# Mutating a nanobody against Spt5

Target, transcription elongation factor Spt5 from Candidatus Pacearchaeota: MIFVVKVTTNKEERALDVIASTILRKGINIYAIAKPKGLRGYIILESEDRESAEEACFGLPYVKGIIGKTISYEEVKNMVEHNIETVSIEQDDIIEILTEPFKKEKAKVLRIDKQKGEVVVSLLGAVVQIPVTIKIENVKVIRRGNEQEENSDEEMK

Starting nanobody, numbered sequentially along the chain: QVQLVESGGGLVQAGGSLRLSCAASESTFSTYAMGWFRQAPGPEREFVATITATGKFTYYRNSVKGRFTISRDNAKNTVYLQMNNMKPEDTAVYYCAAADGFDWKFDGPDEYWGQGTQVTVSS

A model of the two together, with the target as the first chain:
Amino acid sequence: MIFVVKVTTNKEERALDVIASTILRKGINIYAIAKPKGLRGYIILESEDRESAEEACFGLPYVKGIIGKTISYEEVKNMVEHNIETVSIEQDDIIEILTEPFKKEKAKVLRIDKQKGEVVVSLLGAVVQIPVTIKIENVKVIRRGNEQEENSDEEMK
Amino acid sequence: QVQLVESGGGLVQAGGSLRLSCAASESTFSTYAMGWFRQAPGPEREFVATITATGKFTYYRNSVKGRFTISRDNAKNTVYLQMNNMKPEDTAVYYCAAADGFDWKFDGPDEYWGQGTQVTVSS
């Protein structure tokens, strides 16, 4: 079962570390944990059941809770992509430009089904749609242009 | 849409006990984390206790640890707060809260709150 864990924005790595340490210290049976690049404020955790996920996350600093229903492997694949080579500069830009995987230029629909990260579609979203949240993608998607996206910490939560 | 209805409040003398109940109207209750909050005469609502969706893990405000117990019965869509050894400072309106998939240990959720039930502890 795959769960989404809400964590403090901009503290995702610290939350991941705290959760991982708890899993090791208590011997909790968690199959995987991951922080998707591009998705702020959330961590993905896979376990056999919800009780194990709760045990791994409950009461920890930076961890706000587990979102209700589980997500499918397909949904996870759409969140996780690994880009084998990043083009320079466009960091933070709407990556779409950059790499072929995205050939977006081909039309937004383009989303590249491909290869490289397979799923990855960065969804071209720019044009038509936005699942873009991708910006979170590796982050900088949106910033395609130079990471200026100053990580302004969000306001409170 | 979830509706939450608290019951069980009332007047109790210091050292006494009360048990609050919060019934939820929605069949998806078992996926919600639940909590109890209270508001004394004063501006802010404060956290009292929370329980995870499975009911296996709980967390308490320090001032109520050992005296209050939160529990839930997912088959009856109900969460409970057993309050023992009550003190005048426990006097407040107690609210049940729920949200889909989040545990709100301190701030409470943005939606799904009950209307509150008054608890008064006389000295």

The site combined a helix bearing the target's R50, E51, E54 and E55, a loop bearing F58, and a strand running from K64 to I66. The nanobody's CDR2 lay against the helix and loop, while CDR3 made backbone hydrogen bonds to the strand. Each mutant was compared with the parent sequence, meaning the best design up to that point. All structures and binding effects here are computed predictions, not experimental findings.

## 1. T54→R

T54→R made the binder far less sticky in the prediction. In CDR2, T54 had nestled against the target's R50, E51 and E54, hydrogen bonding to E54 through both backbone and side chain. Arginine might seem suited to two glutamates, but the mutant could not be placed reliably, perhaps because a long side chain cannot replace that close-range hydroxyl.

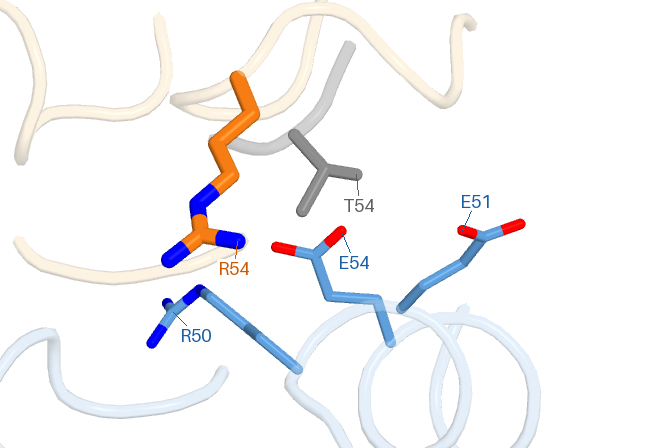
T54→R beside target R50, E51 and E54, with the old side chain gray, the new one orange and target residues blue. Here and below, any dashes link polar atoms that lie close in one sampled model; some don't hold up in repeat predictions, and the text doesn't count them.

## 2. T52→P and D100→F

For the T52→P, D100→F mutant, predicted affinity declined sharply. CDR2's T52 had hydrogen bonded to the target's E54 and rested against F58, whereas CDR3's D100 only grazed target G68. Proline cannot donate a hydrogen bond, but with two mutations and no trustworthy pose, the cause remained open.

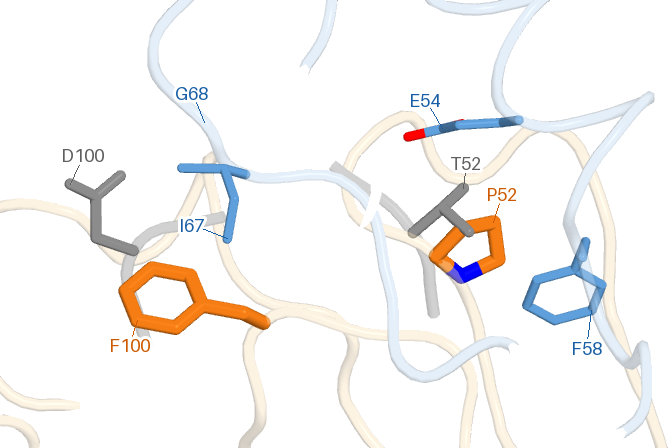
T52→P and D100→F with target E54, F58, I67 and G68.

## 3. A53→Y and F57→G

With A53→Y and F57→G, expected binding was much weaker than the parent's. In CDR2, A53 had touched the target's R50 and bonded to E54 through its backbone, while F57 covered target E54, E55 and F58. No convincing complex emerged. Crowding by tyrosine, loss of the phenyl ring or both could have been responsible.

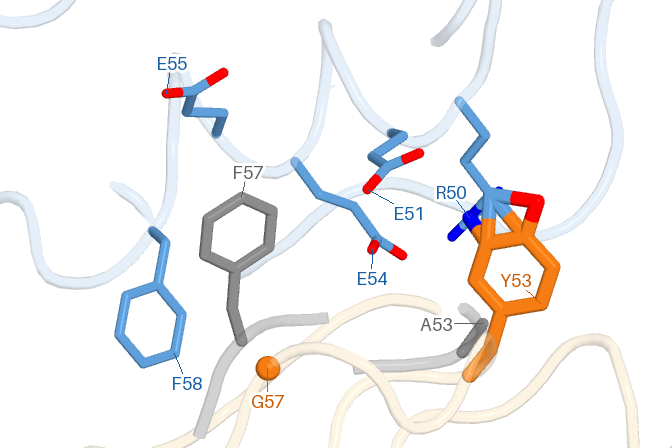
A53→Y and F57→G with target R50, E51, E54, E55 and F58.

## 4. T52→N

With T52→N, the binder was predicted to hold the target less firmly, and its placement became uncertain. Asparagine can also donate hydrogen bonds, but has a different reach and lacks threonine's methyl group. Polarity alone was apparently insufficient beside the target's E54 and F58.

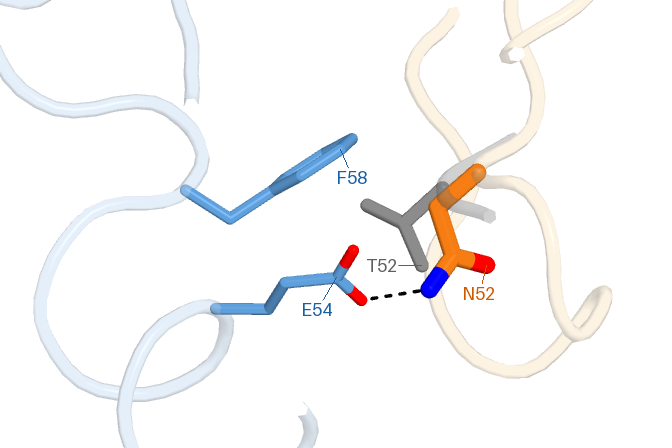
T52→N beside target E54 and F58.

## 5. T52→R and K105→Y

T52→R with K105→Y left the modelled binder far less sticky, with no dependable pose. The mutant gave up T52's hydrogen bond to the target's E54, while CDR3's K105 had merely brushed target K64. Neither mutation was isolated, though all three replacements of T52 were consistent with a need for threonine's compact shape.

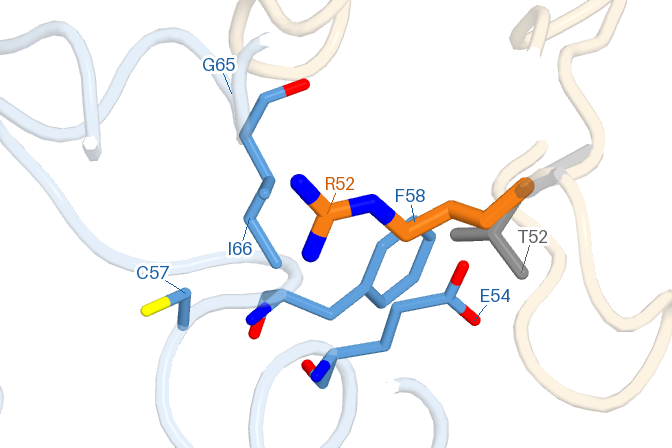
T52→R, with the mutant laid onto the earlier design's pose, near target E54, C57, F58, G65 and I66.

## 6. Y59→Q

For Y59→Q, predicted affinity improved. The CDR2 tyrosine had scarcely reached the target's F58, whereas glutamine settled against it. A flexible side chain may have fitted the ring more easily than a rigid aromatic one did. Q59 entered the parent sequence.

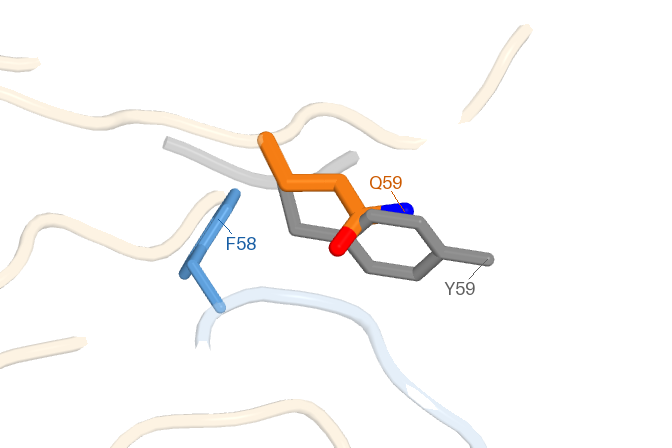
Y59→Q beside target F58.

## 7. D103→W

D103→W was expected to bind more strongly than the parent. There, CDR3's D103 made only glancing contact with the target's K64. Tryptophan spread across target E54, C57, F58, G65 and I66 and formed a backbone hydrogen bond with K64.

Covering this partly nonpolar patch with a broad ring probably outweighed two losses: binder A53's contact with target R50, and binder G101's backbone bond to target I66. W103 was carried forward.

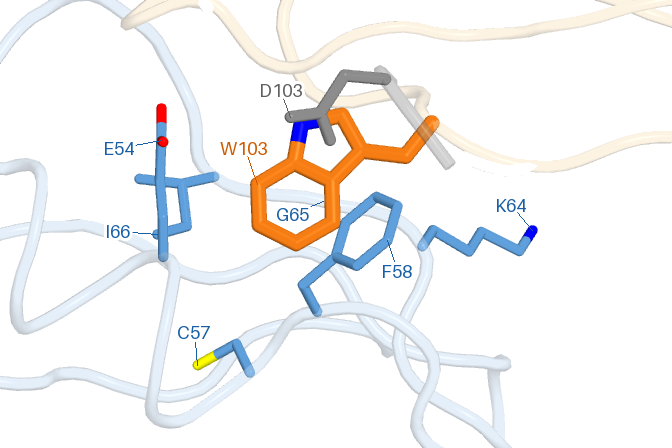
D103→W among target E54, C57, F58, K64, G65 and I66.

## 8. T54→R

With T54→R on the updated parent, the predicted grip was far looser and no reliable pose was found. T54 had still touched the target's R50 and bonded twice to E54. Q59 and W103 evidently could not compensate for replacing it.

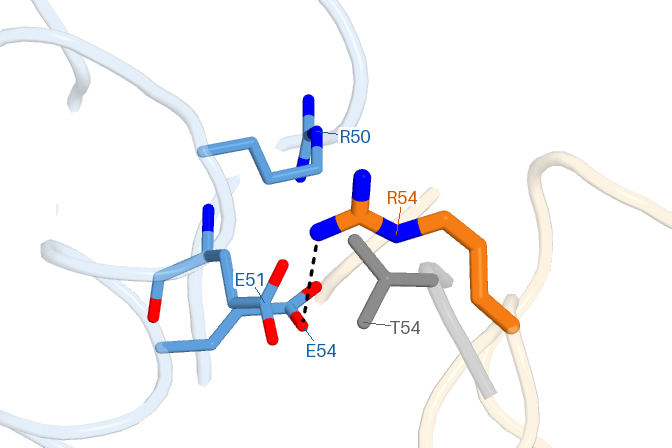
T54→R beside target R50, E51 and E54.

## 9. F57→Q

F57→Q left the binder about as sticky as before in the prediction. Glutamine kept phenylalanine's contacts with the target's E54 and F58 but lost E55. An aromatic ring therefore seemed dispensable here, given a side chain long enough to lie on that surface. The parent retained F57.

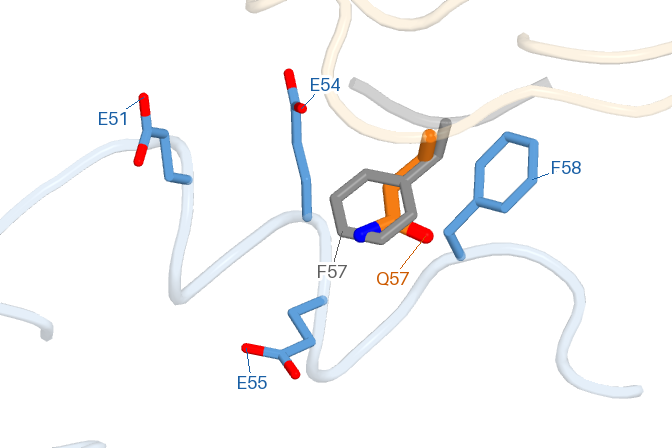
F57→Q near target E51, E54, E55 and F58.

## 10. A53→R and D100→A

For A53→R with D100→A, computed affinity fell steeply. Binder A53 had made a backbone bond to the target's E54, and D100 by now leaned on target I67 and hydrogen bonded to the backbone of G68. Alanine cannot make that side-chain bond, and arginine may have been repelled by target R50. The complex was too uncertain to distinguish these explanations.

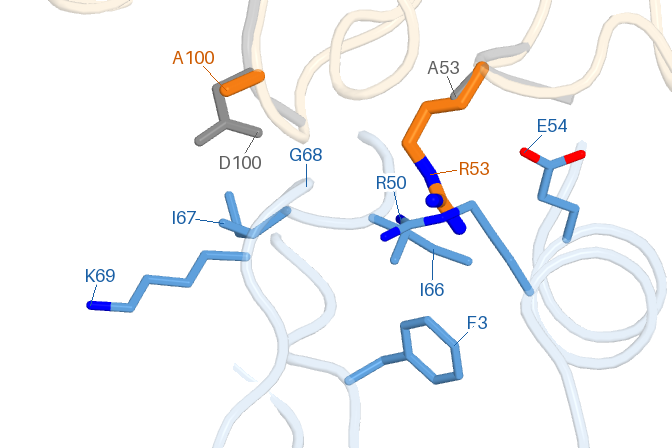
A53→R and D100→A, with the mutant laid onto the earlier design's pose, near target R50, E54, I66, I67, G68 and K69.

## 11. G101→R

G101→R was expected to bind far more weakly than the parent. CDR3's G101 had paired its backbone with the target's G65, whereas arginine only skimmed target K6, Y42, G65, I66 and I67. Neighboring binder D100 gained a backbone-to-backbone bond with target G68, but lost its earlier bond there and its contact with I67. Adding a side chain probably disturbed the loop's close approach to the strand.

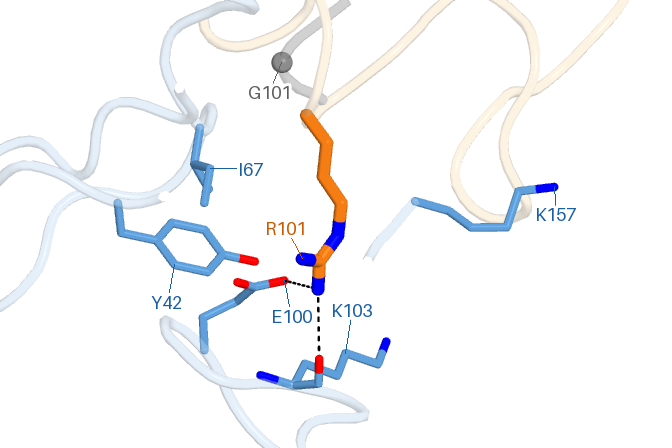
G101→R, with the old binder laid onto the new pose, shown with target Y42, I67, E100, K103 and K157.

## 12. A53→Q and F102→L

With A53→Q and F102→L, the modelled binder held the target more firmly. Q53 preserved the backbone bond to the target's E54 and added a hydrogen bond to the backbone of I66, linking helix and strand. In CDR3, L102 kept phenylalanine's contact with target K64 but not K6, and binder D100 lost contact with target I67.

The new hydrogen bond was a plausible source of the gain, although this mutant alone could not show that. Both mutations joined the parent sequence.

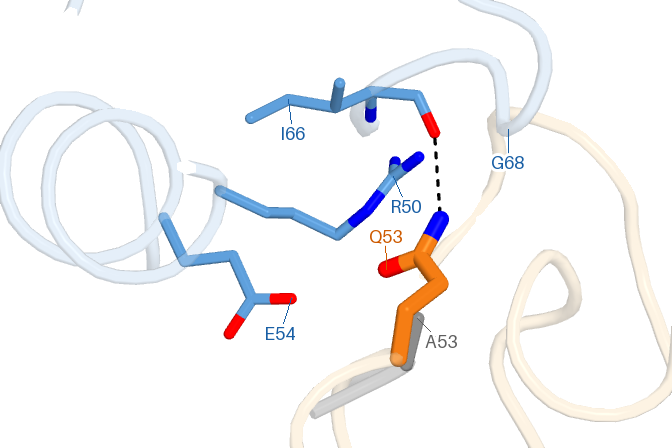
A53→Q with target R50, E54, I66 and G68.

## 13. G101→S

For G101→S, predicted affinity declined. Serine touched the target's K6 and I67, and its backbone paired with I66 in place of G65. Binder D100 also gained a backbone bond to target G68. These added contacts did not explain the decline, though, as with arginine, the loop may have fitted best without a side chain here.

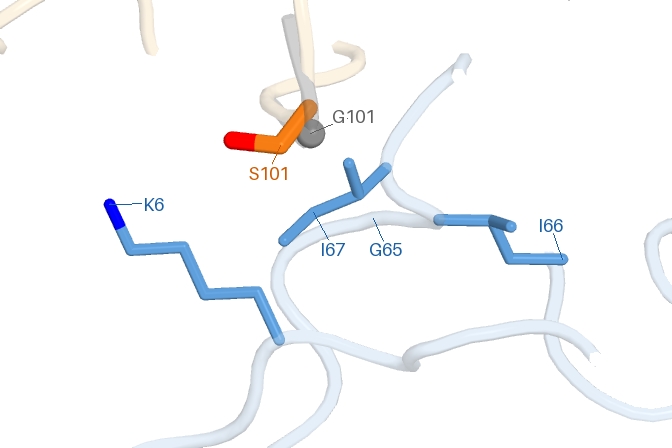
G101→S near target K6, G65, I66 and I67.

## 14. T54→N

With T54→N, expected binding was much weaker than the parent's, and the binder's position was unresolved. Since a small neutral replacement fared poorly just as arginine had, neither charge nor length seemed the whole explanation. The target's E54 probably favored the precise placement of threonine's hydroxyl.

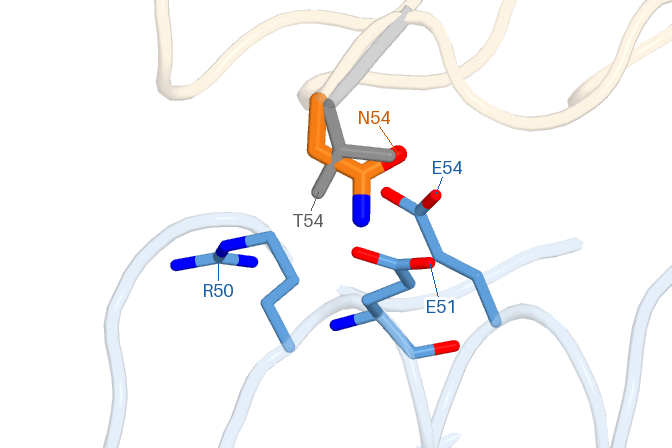
T54→N, with the mutant laid onto the earlier design's pose, beside target R50, E51 and E54.

## 15. Q53→A and D100→S

With Q53→A and D100→S, the binder was predicted to hold on far less firmly. A53 kept its backbone bond to the target's E54 but could not bond to I66. S100 lost the hydrogen bond to target G68 and only grazed I66 through G68. The binder's W103 and W104 also lost contact with target E54 and G59, respectively. The interface seemed to loosen broadly, with neither mutation's share clear.

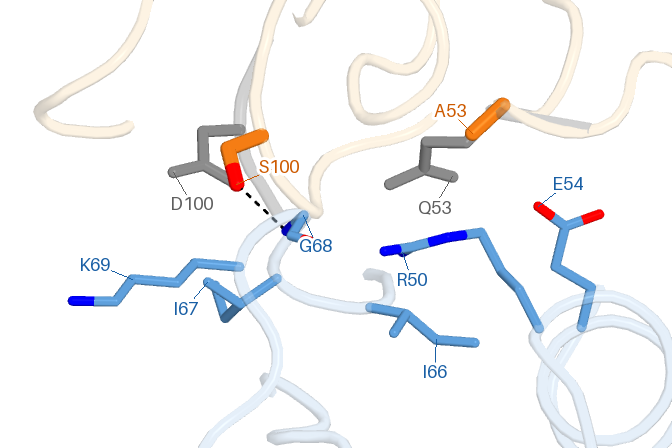
Q53→A and D100→S with target R50, E54, I66, I67, G68 and K69.

## 16. L102→F

L102→F made the binder neither appreciably more nor less sticky in the prediction. Phenylalanine regained contact with the target's K6 and kept K64, to no evident benefit, so L102 stayed. Because this reversal left Q53 in place, it pointed to A53→Q as the source of the gain in mutant 12.

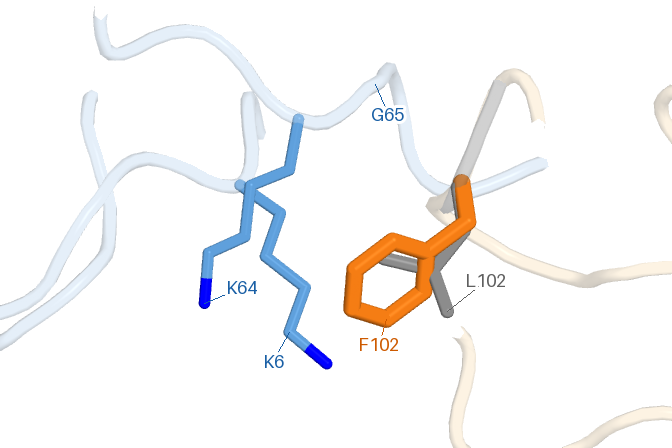
L102→F beside target K6, K64 and G65.

## The final design and what the target wants

The best design was mutant 12, carrying A53→Q, Y59→Q, F102→L and D103→W. It was predicted to bind far better than the starting nanobody, with moderate confidence in the modelled interface.

Final sequence: QVQLVESGGGLVQAGGSLRLSCAASESTFSTYAMGWFRQAPGPEREFVATITQTGKFTQYRNSVKGRFTISRDNAKNTVYLQMNNMKPEDTAVYYCAAADGLWWKFDGPDEYWGQGTQVTVSS

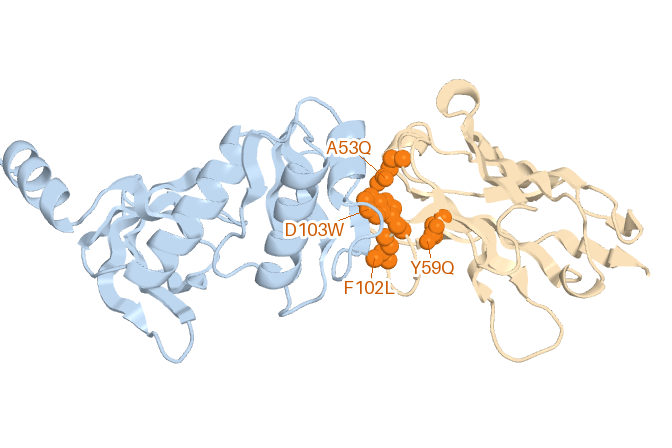
The final complex, with the target pale blue, the binder pale orange and side chains that differ from the start as orange spheres.

In CDR2, the predictions favored threonines at 52 and 54, both hydrogen bonding to the target's E54, and between them a glutamine reaching the backbone of target I66. Around target F58, they favored glutamine over tyrosine at binder position 59 and accepted phenylalanine or glutamine at 57.

In CDR3, they favored tryptophan at 103 to cover the patch between helix and strand, glycine at 101 for close backbone pairing, and either leucine or phenylalanine at 102. Keeping D100 also looked prudent, although it was never mutated alone. The final model further placed binder W104 on target F58 and G59, with salt bridges from binder K56 to target E51 and binder D110 to target K6, none of them tested by mutation.

The predictions argued against replacing either threonine, adding a side chain at 101, or introducing arginine simply because the target's helix carried glutamates. Shape and hydrogen-bond geometry appeared to matter more than added positive charge.